The target is a PTS EIIA type-2 domain-containing protein from Nitrobacter vulgaris, possibly just one domain of it: MQLADYLSEENTLVDVQASTKTDLLSNLCARAAVAASSDEKTVSCEILKREGLGSTGVGGGVAIPHARIPGLKSAFGVLARLQKPIDFEAIDGEPVDIVFLLLLPTATSGEHLNVLAAVARRLRNAEALQALRQAQDGAAFHSAMVA

The starting binder is an antibody Fv: VH: EVKLHQSGAELVNPGASVKISCKAPGYNIKGFEIEWVKQRPGHGLEWIGEIWVVLGVINYNEKFKDKATFTADTSSNTAYMQLSSLTSDDSAVYYCAKWEPGYWGQGTTVTVSS VL: DIELTQSPSSMYASLGERVTITCKASQDVGNDFNWFQQKPGKSPKTLIYHAKRLADGVPSRFSGSGSGQDYSLIISSLEFEDMGIYYCLQYYDILFTFGGGTKLELK

Co-folded model of the target and the binder:
Amino acid sequence: MQLADYLSEENTLVDVQASTKTDLLSNLCARAAVAASSDEKTVSCEILKREGLGSTGVGGGVAIPHARIPGLKSAFGVLARLQKPIDFEAIDGEPVDIVFLLLLPTATSGEHLNVLAAVARRLRNAEALQALRQAQDGAAFHSAMVA
Amino acid sequence: EVKLHQSGAELVNPGASVKISCKAPGYNIKGFEIEWVKQRPGHGLEWIGEIWVVLGVINYNEKFKDKATFTADTSSNTAYMQLSSLTSDDSAVYYCAKWEPGYWGQGTTVTVSS
Amino acid sequence: DIELTQSPSSMYASLGERVTITCKASQDVGNDFNWFQQKPGKSPKTLIYHAKRLADGVPSRFSGSGSGQDYSLIISSLEFEDMGIYYCLQYYDILFTFGGGTKLELK
């Protein structure tokens, strides 16, 4: 799985400011909706609906909010490093500073679940997380995720 | 080191079902992907599928889609694979595993009697 | 499906010898590639994960090399406890697949 197919450099955000989980998700959904040419209310609604079933904070300071978006043609990601970690109700009780927002098409479900699992597997790698946290600019941040 | 601990050997009749458990002492399975693997003499290793509990992702090898069912019980910190409609071809050692870092359970031998 | 072709299928080697086992993938699998050892009657034990990372508790005589489609497991100086079957695994794309194995025996 080449993650570069689902995450472009301009959709990597360093030093993101947010005080709450809801504020963060609102901001990322607005960004993703513009970049993916999708309706912001639809993206926000589906992301919050999925997050409401159980936090996507998978531990180690990482969250992967995701949802299927009607009308979306291909999987689309936005990756953010927060300036200050926030409470995301993560499974390990730790605050989150790395967030990968993943929008999925409603089409063939098997391929889209593969993208989500690939993102999760990458963000479990300790060296990748260290590089993401130490990145000095968007290019380094993007490279740490997709290389 | 985290070790994956599996339930014991099963001797079962054709047509029955069996449920194999996998635990990761010291780790919460919600933060853990679990891979399932079949090994038979002369048939090598076959990936059955995986479960990502928190993300709600289950991926099956198409070959096993009608044979295996993955579940997890977060209250007991246990993942399960159920094998249904057992035949002699299902006689094998079954493993739970994780690829990064690489961990393997001790294996569960399933023998389907004739 | 991504095929993994292991070479050789079996080999003999002497104690202290440098051993190289190869695995060729039918496409680029990046760093999503593991090596593991299995002794008779035992479960597999991971030696190398993420292409080149030595697993905890594995002796430093084991190393992984390669990228893209061509990967090698290297034992710098063979020891008696290294006998067994060695497998490669790719987890780059579903379906995850294993090599056919390399049986390593003392000469």

Binder residues are marked heavy or light and numbered sequentially along each chain; unmarked residues are the target's. The site centres on a helix running from L113 to R124, with N125 and E127 just beyond. At the start, heavy E35 and E50 form salt bridges with R121, and heavy E33 with R124. Heavy CDR-H2 covers a hydrophobic patch of V58, I64, I91 and L116. All structures and effects on binding are a computer model's estimates, not measurements.

Is predicted binding up, down or flat after heavy V57→L and light G30→N?

Result: Flat, so the starting design stays. The longer leucine in CDR-H2 keeps L113 and L116 and also reaches A117, while the asparagine in CDR-L1 only grazes R122 and A147. Light Y92 loses a backbone hydrogen bond to M1.

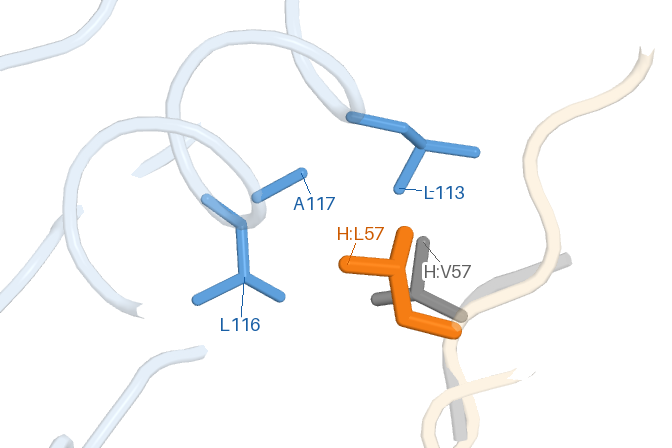
Heavy V57→L beside L113, L116 and A117, with the old side chain gray, the new one orange and target residues blue. Dashes in these pictures mark polar contacts in a single prediction; some don't hold up in repeat predictions, and the text doesn't count them.

In what direction, if any, would heavy L55→G and K98→Y move predicted binding?

Result: Downward, and both are dropped. Glycine gives up leucine's contacts with V58, I64 and L116, making a backbone hydrogen bond to H66 instead. Tyrosine in CDR-H3 replaces a like charge near R124 with a hydrogen bond. But the binder shifts, and heavy E35 and E50 lose R121. Either mutation could be responsible.

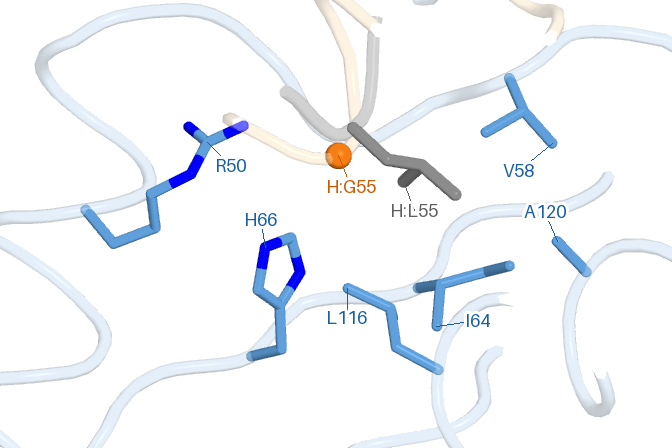
Heavy L55→G among V58, I64, H66 and L116.

Do heavy G31→S and light R53→D sacrifice predicted binding strength?

Result: No, it is preserved, though neither is adopted. Serine in CDR-H1 keeps the backbone hydrogen bond to R124. Aspartate in CDR-L2 turns a salt bridge with E127 into a pairing of like charges, which suggests that bridge contributes little.

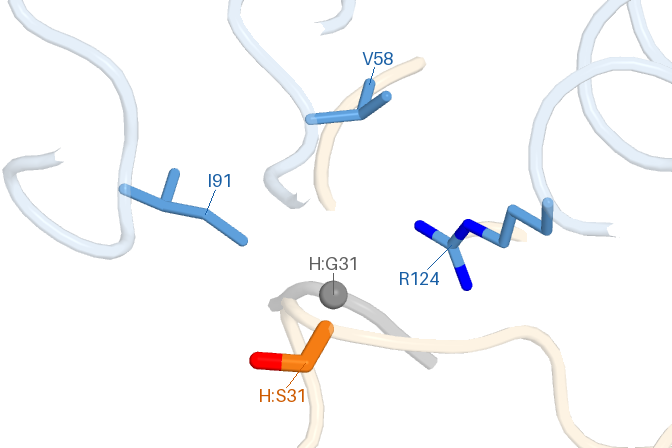
Heavy G31→S near V58, I91 and R124.

Does light G30→N alone impair modelled binding?

Result: No, it is left intact, and the starting design stands. Glycine had no steady contact, and asparagine merely brushes A147. Light Y92 again loses its backbone bond to M1.

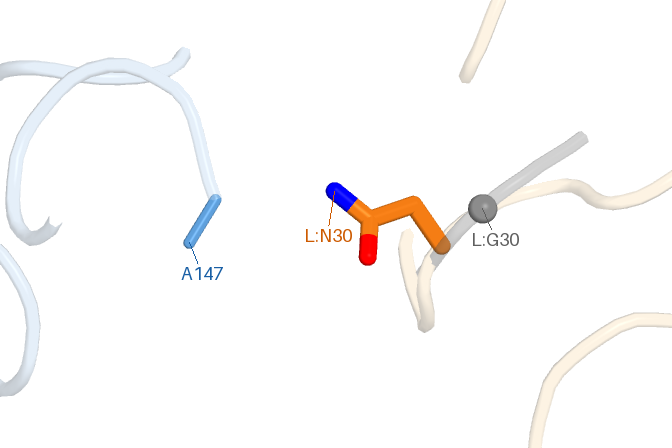
Light G30→N near A147.

Up, down or flat: predicted binding after heavy V54→K with light G30→N, I94→P and F96→I?

Result: Up, and this mutant becomes the best design so far. Lysine gives up T56 and V58 but stays against I91 and hydrogen bonds to the S55 backbone. In CDR-L3, proline trades N114 for M1 and A118, and isoleucine has less contact with R121 than phenylalanine did. Light N30 and D32 now hydrogen bond to N125, and light N31 to E127. This polar network may explain the gain, but no single mutation can be credited.

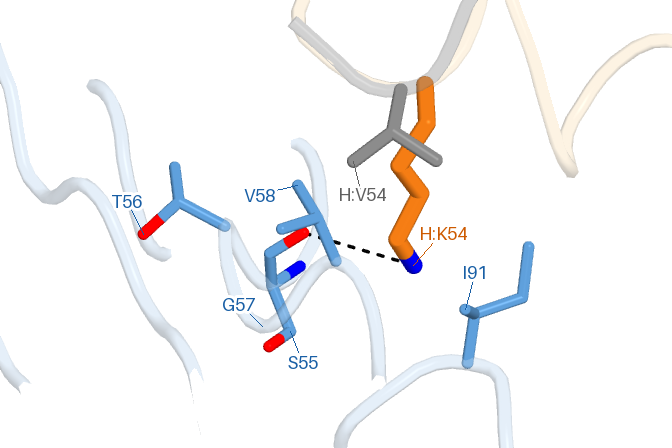
Heavy V54→K beside S55, T56, V58 and I91.

Which way, if any, would heavy K30→L, G31→K, E33→A and K54→G move predicted binding?

Result: Sharply downward, and all are discarded. Heavy position 30 still only skims I91, while the new lysine rests against it. Alanine removes the salt bridge to R124, glycine loses the S55 bond and I91 contact, and heavy E35 lets go of R121. These losses are the likely cause.

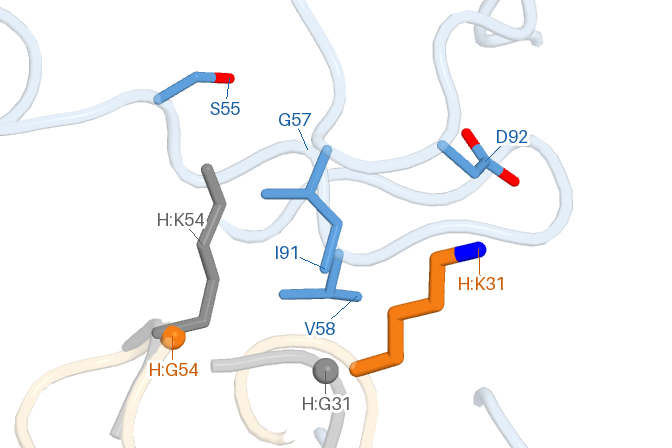
Heavy K54→G and G31→K near S55, V58 and I91.

Does heavy L55→D sacrifice predicted binding strength?

Result: Yes, heavily, so leucine stays. Aspartate gains a salt bridge with R50 but loses leucine's backbone bond to it and the contacts with T56 and V58. A charge seems a poor substitute for hydrophobic bulk here.

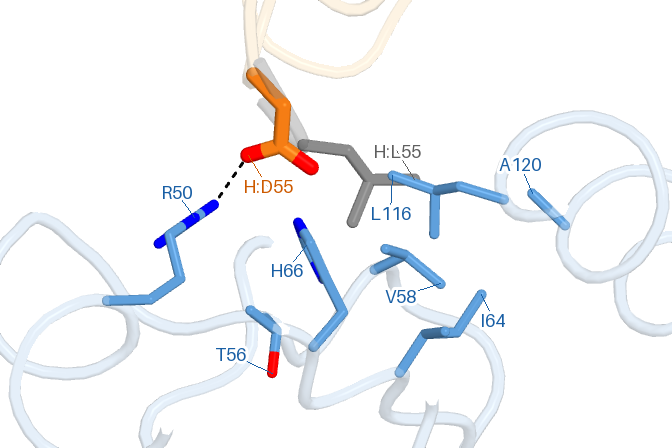
Heavy L55→D among R50, T56, V58 and I64.

Do heavy G31→I and E35→D with light N31→Y and Y92→W impair modelled binding?

Result: No, it holds steady, and none is kept. Isoleucine lies against I91, with a backbone bond to R124, while the shorter aspartate no longer reaches R121. Tyrosine stays against E127 without asparagine's hydrogen bond, and tryptophan covers R122 and N125 but loses the bonds to R122 and A147. Added packing may offset the polar losses.

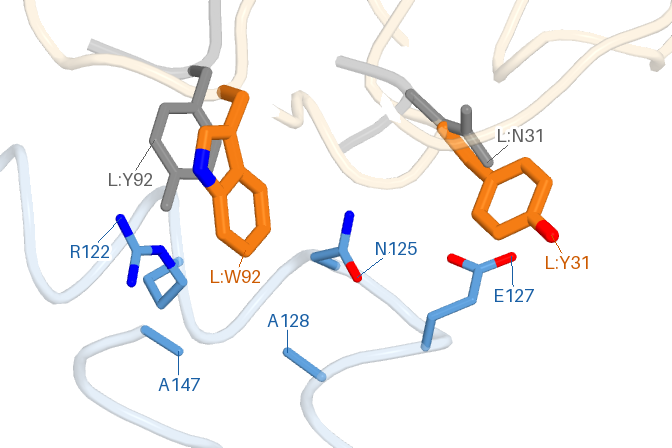
Light Y92→W and N31→Y near R122, N125, E127 and A147.

Is predicted binding up, down or flat after heavy K30→T?

Result: Flat, so lysine remains. Both side chains only graze I91, suggesting this position is peripheral.

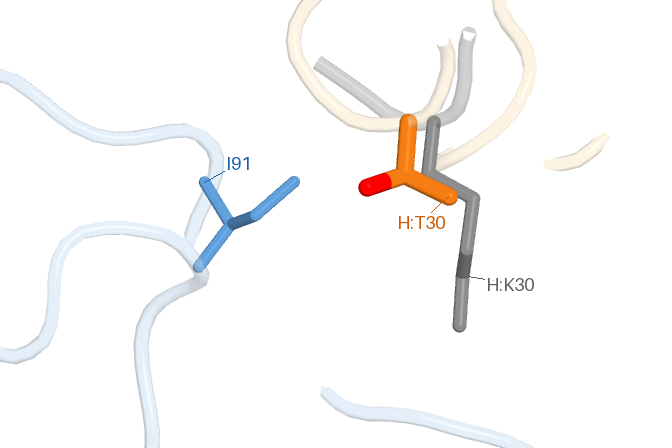
Heavy K30→T near I91.

In what direction, if any, would heavy G31→R move predicted binding?

Result: It stays put, and arginine is not adopted. Where glycine brushed I91 and R124, arginine hydrogen bonds to the I91 backbone. There is evidently room for a long side chain, but that bond brings no clear benefit.

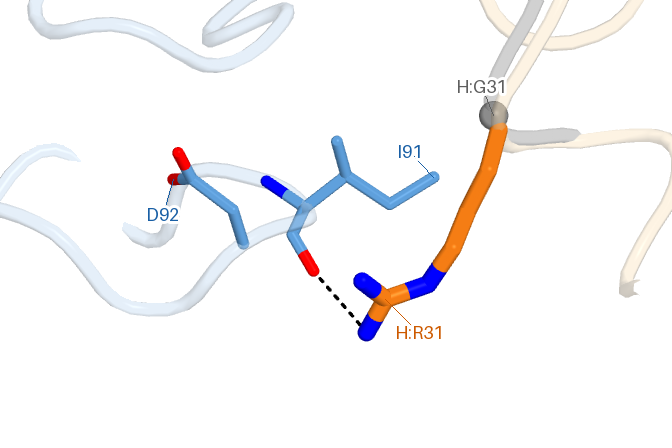
Heavy G31→R beside I91 and D92.

Does light D32→E sacrifice predicted binding strength?

Result: Yes, by a wide margin, so aspartate stays. Glutamate keeps the charge and the hydrogen bond to N125, so the contacts do not explain the drop. Its extra length may fit poorly.

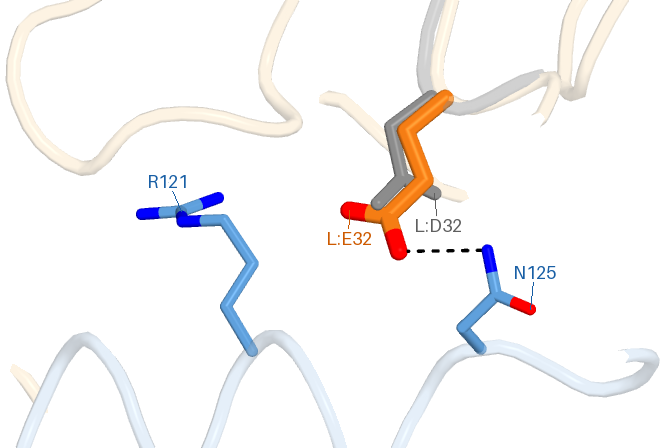
Light D32→E near R121 and N125.

Does light Y92→F impair modelled binding?

Result: No, it is about the same, and tyrosine is retained. Without the hydroxyl, hydrogen bonds to R122 and the A147 backbone disappear, but the ring still lies against R122. Those bonds appear dispensable.

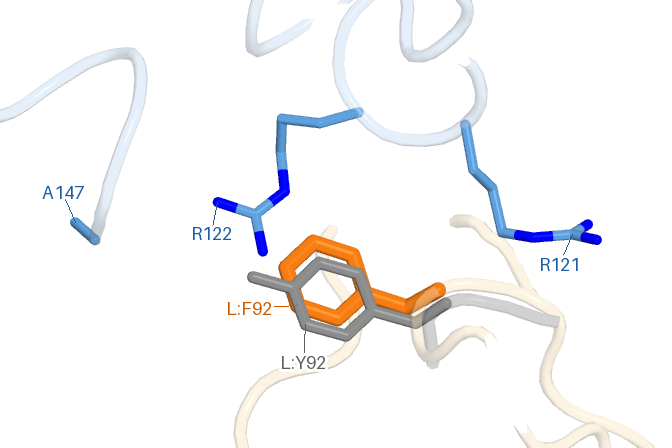
Light Y92→F beside R121, R122 and A147.

Up, down or flat: predicted binding after heavy F32→L and E50→I with light Y91→L and Y92→L?

Result: Far down, and the set is dropped. The model cannot place this mutant reliably, so its contacts are unknown. Heavy F32 had no steady contact, but heavy E50 formed a salt bridge with R121, light Y91 bonded to R121 through its backbone, and light Y92 covered R122. Removing an acid and rings around these arginines is a plausible cause.

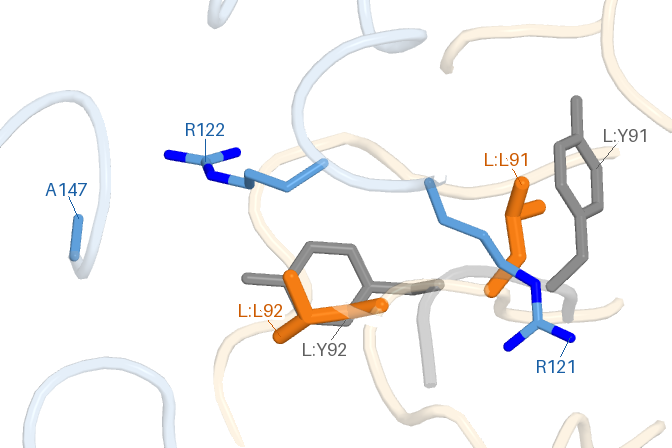
Light Y92→L and Y91→L near R121, R122 and A147.

Which way, if any, would light D32→F, Y91→W, P94→Y and I96→V move predicted binding?

Result: Steeply downward, and none is carried forward. Again no trustworthy arrangement emerges. Phenylalanine cannot make aspartate's side-chain hydrogen bond to N125, and larger rings near A118 and R121 might crowd the helix, but the effects cannot be separated.

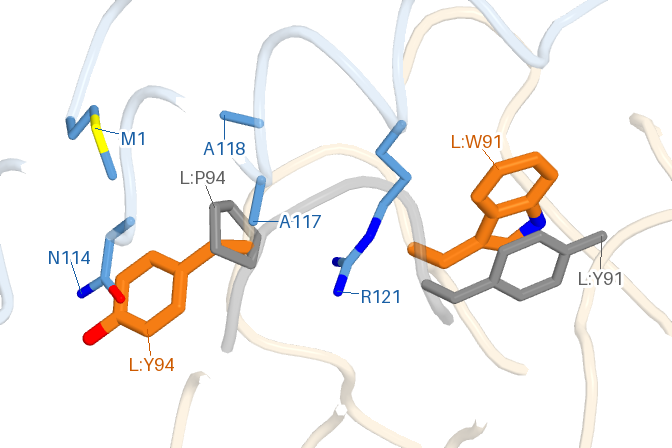
Light P94→Y and Y91→W near M1, A118 and R121.

Do heavy E35→Y, K54→F and L55→G with light Y92→W sacrifice predicted binding strength?

Result: Yes, severely, and all are discarded. Tyrosine touches R121 but cannot form a salt bridge. Phenylalanine spreads over S55 through V58 and I91, without lysine's hydrogen bond, while glycine gives up T56 and V58. Tryptophan covers R122 and N125, and light N30 loses a bond to N125. Every replacement of heavy L55 has accompanied a drop, making it a suspect here.

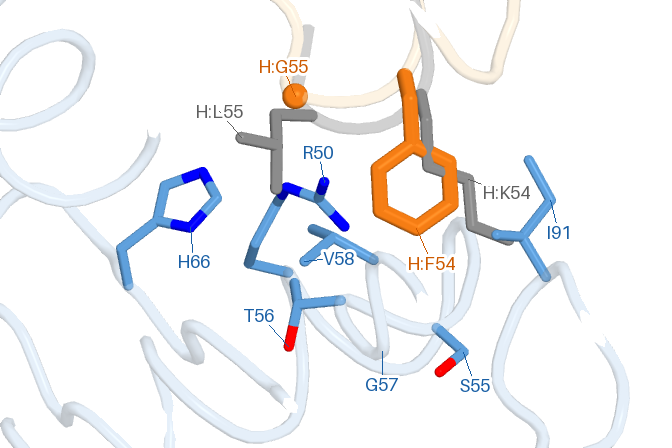
Heavy K54→F and L55→G near S55, T56, V58 and I91.

Do heavy G31→K and W52→F impair modelled binding?

Result: No, they improve it, and this mutant is now the best design so far. Lysine rests against I91, which glycine only brushed. The smaller ring keeps A120 and trades R121 for V58, while heavy L55 gains H66 and heavy V57 gains A117. CDR-H2 may sit more snugly, though neither mutation is tested alone.

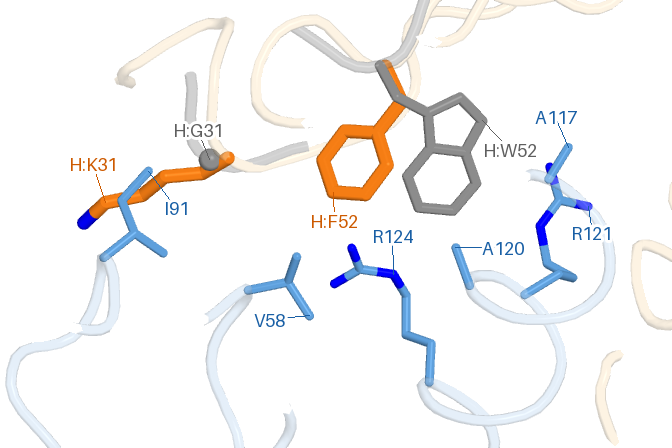
Heavy W52→F and G31→K near V58, I91, A120 and R121.

Is predicted binding up, down or flat after heavy V57→L on this design?

Result: Up, and leucine is kept. It touches L116 and A117 just as valine did, but its neighbours adjust. Heavy L55 gains I64 and a backbone bond to H66, and heavy K54 a backbone bond to R50, while heavy F52 leaves A120. The same mutation brought no gain alongside light G30→N on the starting design, so its value seems to depend on its surroundings.

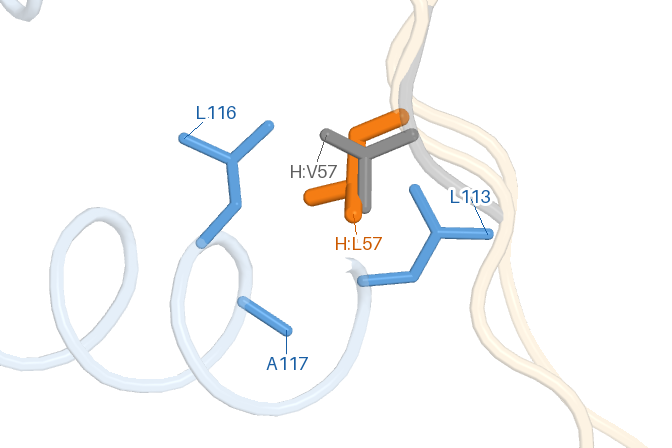
Heavy V57→L beside L113, L116 and A117.

The best design overall carries heavy G31→K, W52→F, V54→K and V57→L with light G30→N, I94→P and F96→I. It is predicted to bind far better than the start, with a confidently modelled interface: VH: EVKLHQSGAELVNPGASVKISCKAPGYNIKKFEIEWVKQRPGHGLEWIGEIFVKLGLINYNEKFKDKATFTADTSSNTAYMQLSSLTSDDSAVYYCAKWEPGYWGQGTTVTVSS VL: DIELTQSPSSMYASLGERVTITCKASQDVNNDFNWFQQKPGKSPKTLIYHAKRLADGVPSRFSGSGSGQDYSLIISSLEFEDMGIYYCLQYYDPLITFGGGTKLELK

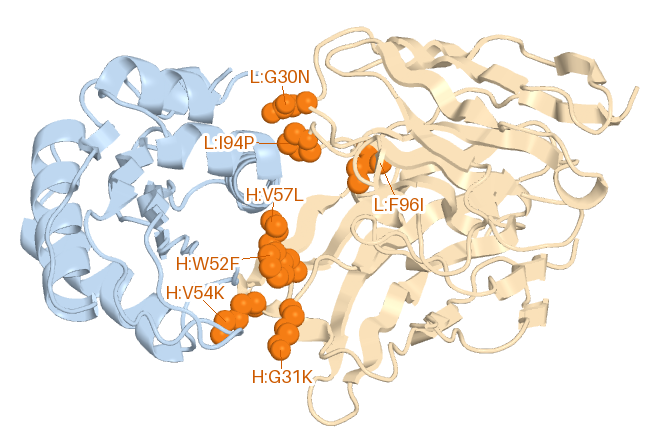
The final complex, with the target pale blue, the binder pale orange and side chains that differ from the start as orange spheres.

What does this target want from a binder?

The predictions favor hydrophobic side chains in CDR-H2: heavy F52 on V58, heavy L55 among T56, V58, I64 and H66, and heavy L57 on L116 and A117. In the best design, heavy K31 and K54 rest against I91, and the acids heavy E33 and E50 pair with R124 and R121. Small polar residues at light 30 to 32 hydrogen bond to N125 and E127, a ring at light 92 covers R122, and compact light P94 and I96 meet A118 and R121. Heavy 30 and 31 appear tolerant of change.

The clearest things to avoid are aspartate at heavy 55 and glutamate at light 32. On the weaker evidence of combined mutations, the predictions also disfavor glycine at heavy 54 or 55, removing the acid at heavy 33 or 50, and adding bulky rings together at light 32, 91 and 94.